A methionine sits in the middle of a largely hydrophobic, helical patch on the target, a DUF3231 family protein from Bacillaceae. A helical minibinder of 72 residues is modelled lying across it.

Target sequence: MSQHPSISSSEIGVLWITYQEKTMVARMLEYFIEKDEDDEAKKIMKNLYEEINPFIEKIQGIFQKEEIPVPIGFTAEDVHK

Starting binder: MSEEEVVRIFANRLVSKLRVYAEKRGEKGVEKILKKLRKKFLKELKKFPPGFKERARRFWEENPEVFEKYKN

The two are predicted to dock like this:
């Protein structure tokens, strides 16, 4: 832990929980976007994906800046492709 | 919580997020699409690895406030 943290330990916990949730949703969307043949359904899913993916990257950057190990989160290997 | 309940929660949560974001963008007529997607989510999530479903189950049981917040 940094002796001079920019964020509190409770804020770290919230970011960790959010990261797990967002990566979970992102991996599912990637799977279903690839598999779905309905263009309207894919558009709706892509819109959500594009809203959440930048948040995942932002959280990664916060952990890196604070020198806290970036959590693994949910990965492609958690989902059948 | 059972594996079937985990799958159902995933499907409902995913549909709920899709609905909220569609409404935010002013997209109309999405409910028929979302109902079809929910059926597809239920079918395909059953096939996801048991480890994925176990991690998700544990995550929600340990963070019930997150689960309750996104139930709708």

All structures and outcomes here come from computation, and none has been measured in an experiment. Each candidate changes the binder and is compared with the running best, which at first is the starting design.

Q: Binder Asn63, in a loop, rests against target Ile17. What does N63D do?

A: It is predicted to be neutral, so the starting design stays. Asp63 has no lasting contact with the target, which suggests that this touch on Ile17 contributes little.

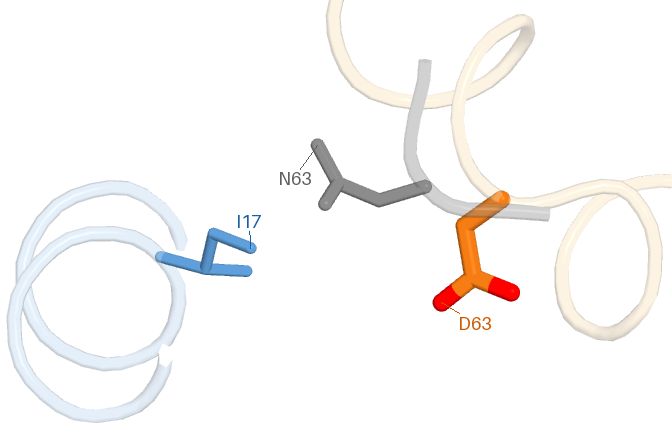
N63D is shown near target Ile17, with the old side chain in gray, the new one in orange and the target in blue. These views use one predicted model apiece and draw its polar contacts as dashes; some don't hold up in repeat predictions, and the text doesn't count them.

Q: Binder Tyr21 lies against target Leu48 and Glu51. Binder Arg55 meets target Phe74, hydrogen-bonds to the Gly73 backbone and forms a salt bridge with Asp78. How does Y21S/R55K fare?

A: It ranks better and becomes the running best. Ser21 keeps Leu48 and hydrogen-bonds to Glu51, Lys55 preserves the arginine's contacts, and binder Ala56 now reaches Phe74. A small hydroxyl side chain may suit the nearby carboxylate, but neither change is tested alone.

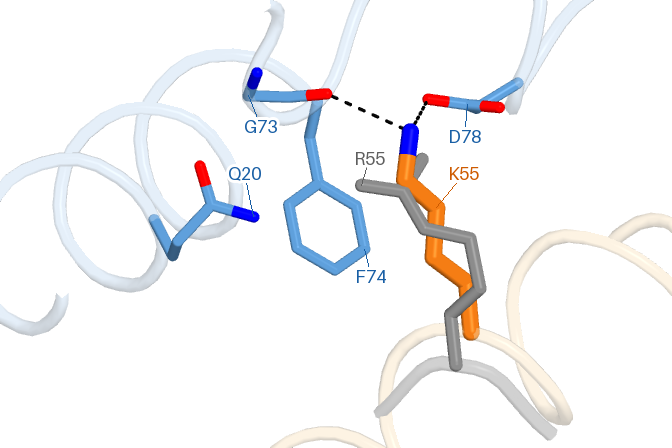
R55K is shown with target Gln20, Gly73, Phe74 and Asp78.

Q: Binder Phe10 touches target Met24 and Met28, while binder Lys55 engages target Gly73, Phe74 and Asp78. What comes of F10I/K55W?

A: The ranking is about the same, and neither change is kept. Ile10 touches only Met28. Trp55 gives up the hydrogen bond and salt bridge and lies against target Gln20 and Phe74. Several other contacts shift, so gains and losses may cancel.

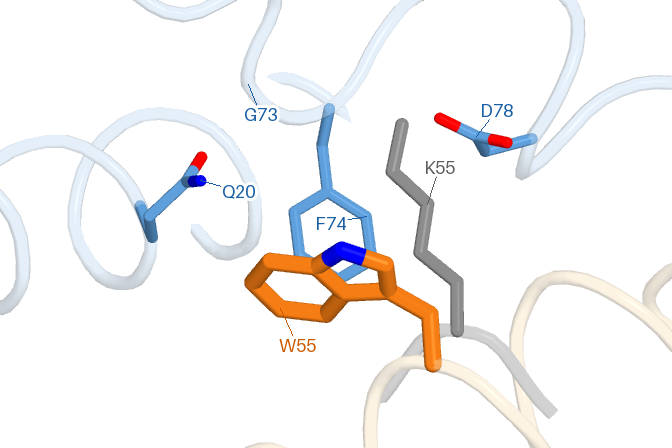
K55W is shown with target Gln20, Gly73, Phe74 and Asp78.

Q: In the binder's first helix, Leu18 nestles among target Ile44, Met45 and Leu48. What happens with L18V?

A: Predicted affinity decreases, and leucine stays. Valine keeps Ile44 and Leu48 but loses Met45, probably because it is too short to span this hydrophobic patch.

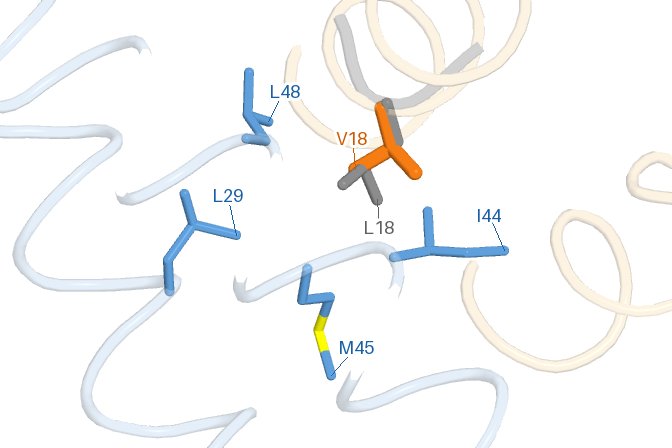
L18V is shown with target Leu29, Ile44, Met45 and Leu48.

Q: Phe67, in the binder's fourth helix, has no consistent contact with the target. How does F67Y compare?

A: The calculation has no preference, so phenylalanine remains. Tyr67 also finds no regular partner, leaving its added hydroxyl with little apparent role at the interface.

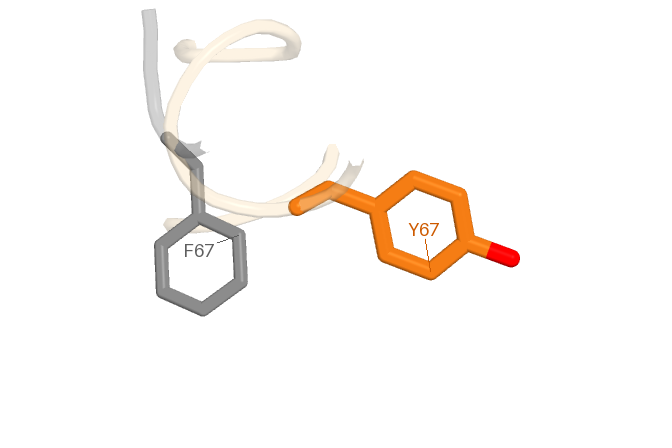
F67Y is shown with the old binder laid onto the new pose and no target residue near enough to draw.

Q: Glu44, in the binder's second helix, touches target Tyr31 and Phe32 and hydrogen-bonds to the tyrosine. What is the effect of E44D?

A: The change is predicted to be neutral and is not carried forward. Asp44 keeps those contacts and adds a salt bridge to target Lys35. The cost of taking charged groups out of water may offset that attraction.

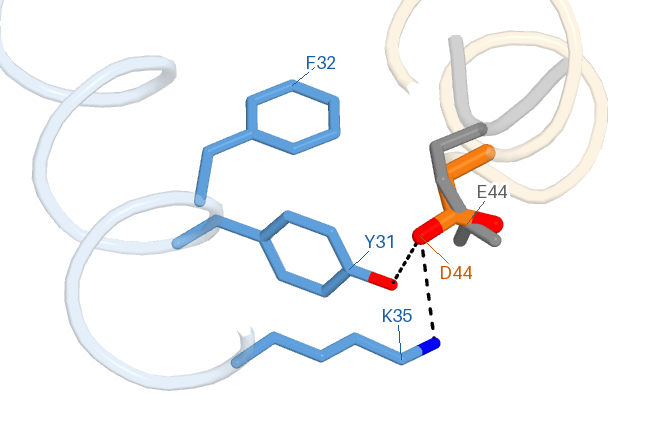
E44D is shown with target Tyr31, Phe32 and Lys35.

Q: Binder Lys24 forms a salt bridge with target Glu51, and binder Glu44 sits on target Tyr31 and Phe32. Where does K24R/E44V rank?

A: It comes out about level, and the running best stands. Arg24 retains the salt bridge. Val44 loses the hydrogen bond but still touches both rings, suggesting that the bond is dispensable.

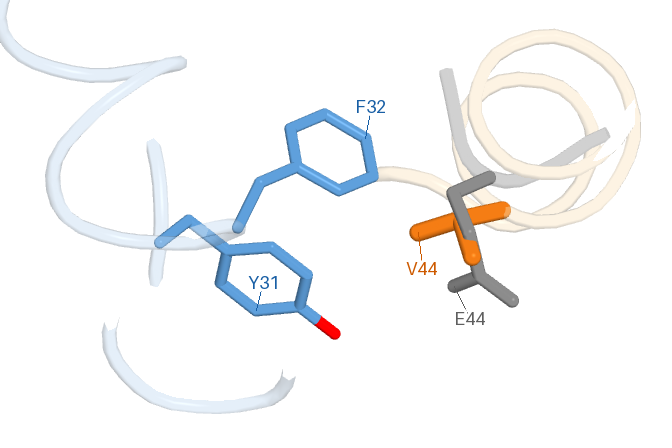
E44V is shown with target Tyr31 and Phe32.

Q: Binder Leu37, in the second helix, fits against target Ala41 and Met45, while binder Lys24 pairs with target Glu51. What does K24L/L37K do?

A: It ranks far worse and is dropped. The binder can no longer be placed reliably, so no new contacts can be described. Burying a lysine charge in a hydrophobic patch is a plausible cause, though removing the salt bridge at position 24 may contribute.

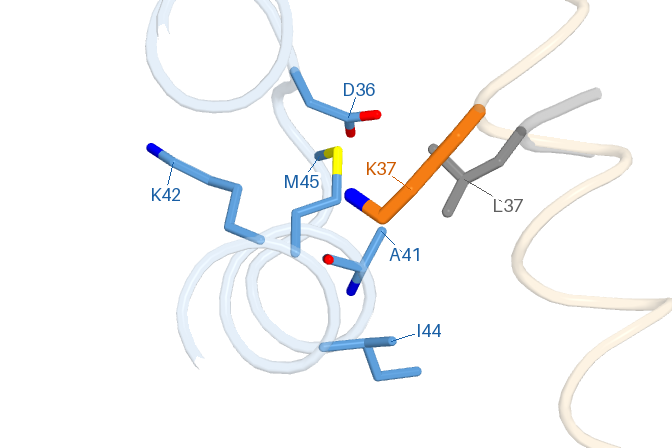
L37K is laid onto the earlier design's pose beside target Asp36, Ala41, Lys42, Ile44 and Met45.

Q: Binder Phe48, in a loop, touches target Tyr31 and Val79. In the third helix, binder Phe52 meets target Met28, Phe74, Asp78 and Val79, and binder Ala56 also meets Phe74. How does F48Y/F52K/A56V fare?

A: The calculation strongly disfavors it, and nothing is kept. No dependable arrangement of the complex emerges. A charge replacing the well-surrounded Phe52 ring may be responsible, but the three effects cannot be separated.

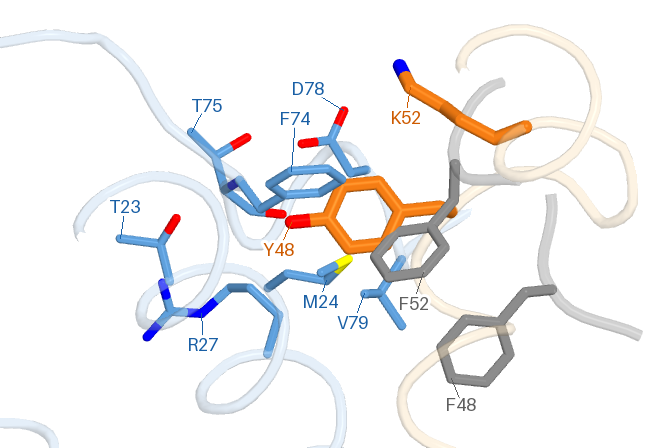
F52K and F48Y are laid onto the earlier design's pose near target Met24, Arg27, Phe74, Asp78 and Val79.

Q: Binder Lys24 pairs with target Glu51, binder Glu44 touches target Tyr31 and Phe32, and binder Val66 rests on target Ile17. What follows from K24E/E44L/V66W?

A: Predicted affinity is essentially unchanged, so the running best stays. Glu24 puts a like charge near Glu51, Leu44 keeps only Phe32, and Trp66 covers target Ile17 and Glu21. The larger ring might compensate for the other changes.

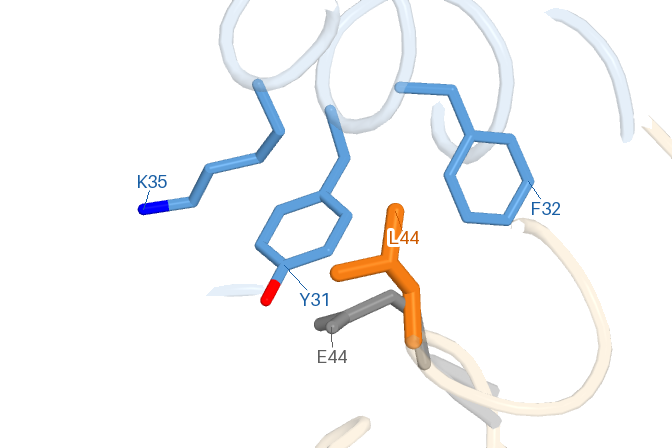
E44L is shown with target Tyr31, Phe32 and Lys35.

Q: Binder Leu18 contacts target Ile44, Met45 and Leu48. What about L18F?

A: The modelled interaction gets weaker, and leucine is retained. Phe18 adds target Leu29, but binder Leu14, Ser21 and Val30 lose target Leu29, Leu48 and Ile44, respectively. The bulky ring seems to prop its neighbors away from the surface.

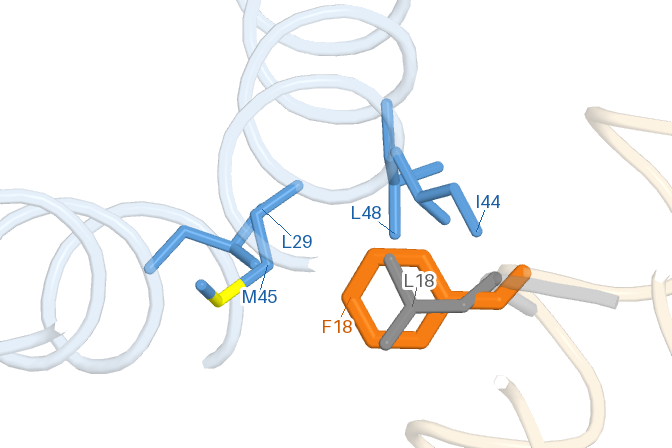
L18F is shown with target Leu29, Ile44, Met45 and Leu48.

Q: Phe59, in the binder's third helix, lies against target Trp16, Ile17, Gln20 and Glu21. How does F59L compare?

A: It is predicted to be beneficial and joins the running best. Leu59 touches only Gln20 and Glu21, and some packing elsewhere is lost too. Leucine may fit more comfortably, but the contacts do not explain the gain.

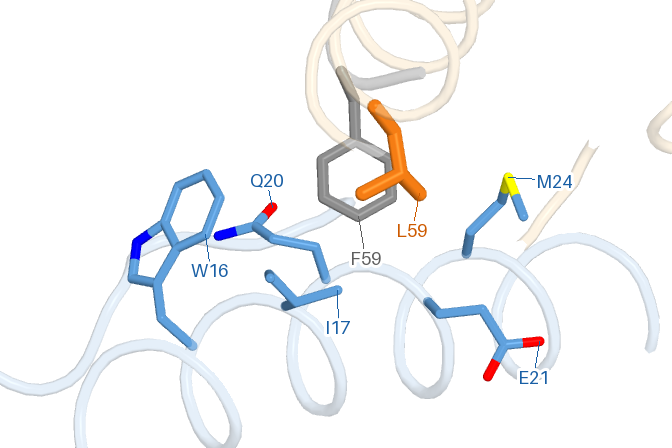
F59L is shown with target Trp16, Ile17, Gln20, Glu21 and Met24.

Q: Binder Phe52 now sits among target Met24, Met28, Phe74 and Asp78. What happens with F52H?

A: This candidate ranks worse and is set aside. His52 loses Met24, although other binder residues gain contacts. A smaller, more polar ring probably suits the methionines and Phe74 less well, consistent with the candidate carrying lysine here.

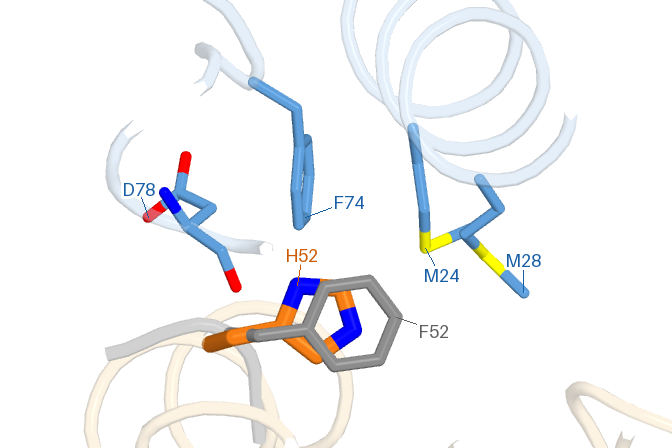
F52H is shown with target Met24, Met28, Phe74 and Asp78.

Q: Binder Leu18 still touches target Ile44, Met45 and Leu48. What does L18F do with F59L in place?

A: It is again disfavored by the calculation and is not kept. The ring reaches target Leu29, while binder Leu14 and Ser21 lose the same contacts as before and binder Glu27 loses its hydrogen bond to target Asn47. Despite gains elsewhere, crowding remains the likely explanation.

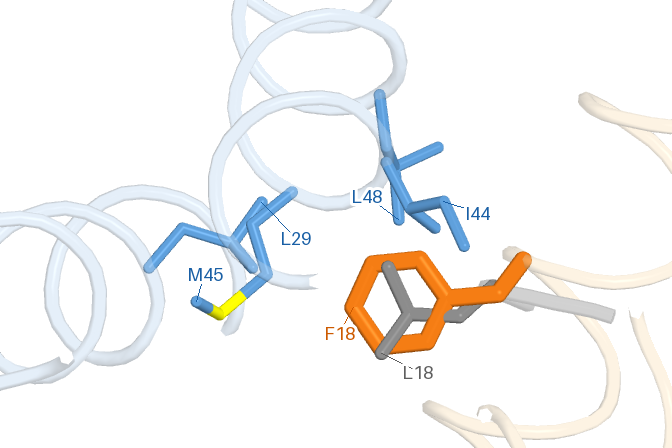
L18F is shown among target Leu29, Ile44, Met45 and Leu48.

Q: Phe10, in the binder's first helix, now touches only target Met24. What is the effect of F10M?

A: Predicted affinity increases, making this the running best. Met10 settles on target Met28, and binder Leu14, Phe52 and Trp60 gain target Phe32, Val79 and Met24, respectively, though binder Pro49 loses target Asp78. Isoleucine also reached Met28 in a neutral candidate, so the benefit may lie in methionine's flexibility letting other residues settle.

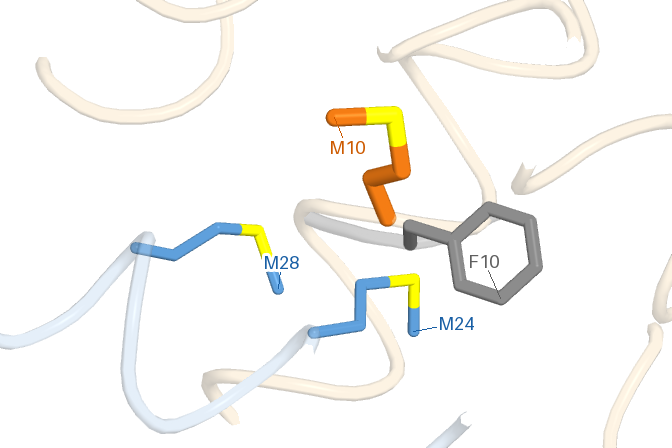
F10M is shown with target Met24 and Met28.

Q: Binder Arg13 forms a salt bridge with target Glu21, binder Arg38 has no regular target partner, and binder Trp60 rests on target Met24. Where does R13I/R38Y/W60F rank?

A: It ranks better, and all three changes are carried forward. Ile13 only grazes target Glu21, Met24 and Val25, Tyr38 makes no lasting contact, and Phe60 keeps Met24. Binder Ala56 regains target Phe74. Smaller side chains at 13 and 60 may ease the fit, but no single change can be credited.

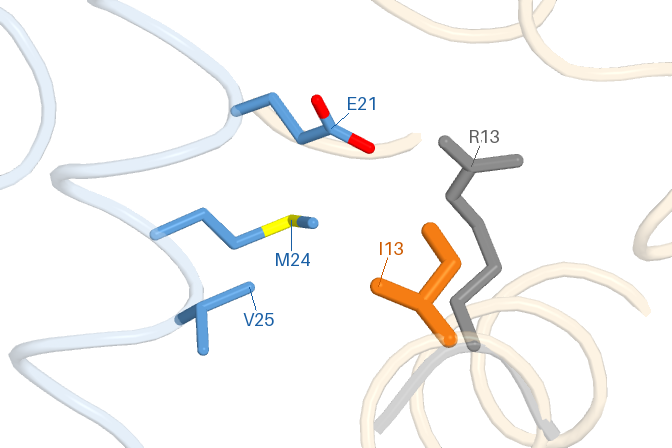
R13I is shown with target Glu21, Met24 and Val25.

Q: Lys40, in the binder's second helix, forms a salt bridge with target Asp36. How does K40Q fare?

A: The modelled interaction is about as strong as before, and lysine stays. Gln40 just brushes target Phe32 and Asp36, suggesting that the salt bridge adds little.

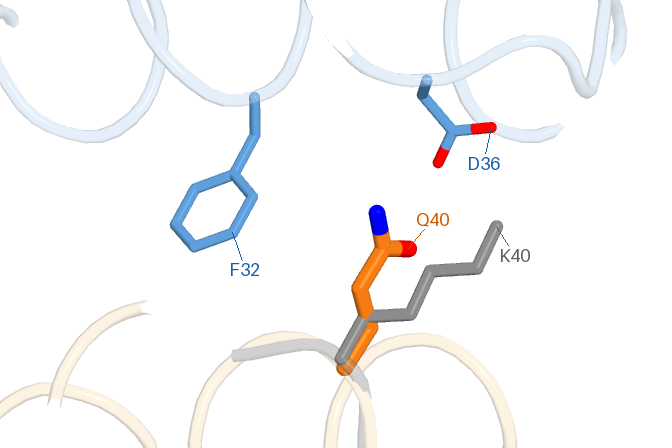
K40Q is shown with target Phe32 and Asp36.

The best design overall carries F10M/R13I/Y21S/R38Y/R55K/F59L/W60F. It ranks far better than the start, and its interface is predicted with confidence.

Final binder: MSEEEVVRIMANILVSKLRVSAEKRGEKGVEKILKKLYKKFLKELKKFPPGFKEKARRLFEENPEVFEKYKN

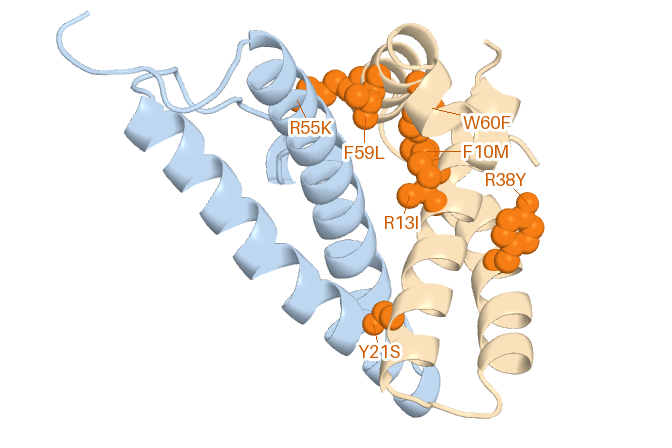
The final complex is shown with the target in pale blue, the binder in pale orange and the side chains that differ from the start as orange spheres.

Against this target, the predictions favor a hydrophobic core of well-fitted side chains. Binder Leu18 and Leu37 cover the patch around target Met45, and at position 18 leucine outranks both the smaller valine and the larger phenylalanine. Binder Phe52 fills the site formed by target Met24, Met28 and Phe74. Binder Leu14, Phe41 and Leu45 surround target Phe32, though no candidate varies them. More bulk is not always preferred: methionine at binder position 10 and leucine at 59 each outrank phenylalanine.

Around that core, binder Ser21 with Lys55 is favored as a pair, and Ile13 with Tyr38 and Phe60 as a group. Binder positions 40, 44, 63 and 67 tolerate the replacements tried, and gaining a salt bridge at 44 or losing one at 40 makes little predicted difference. The predictions argue against resizing binder Leu18, against a polar ring at 52 and, less certainly because other changes came along, against lysine at 37 or 52.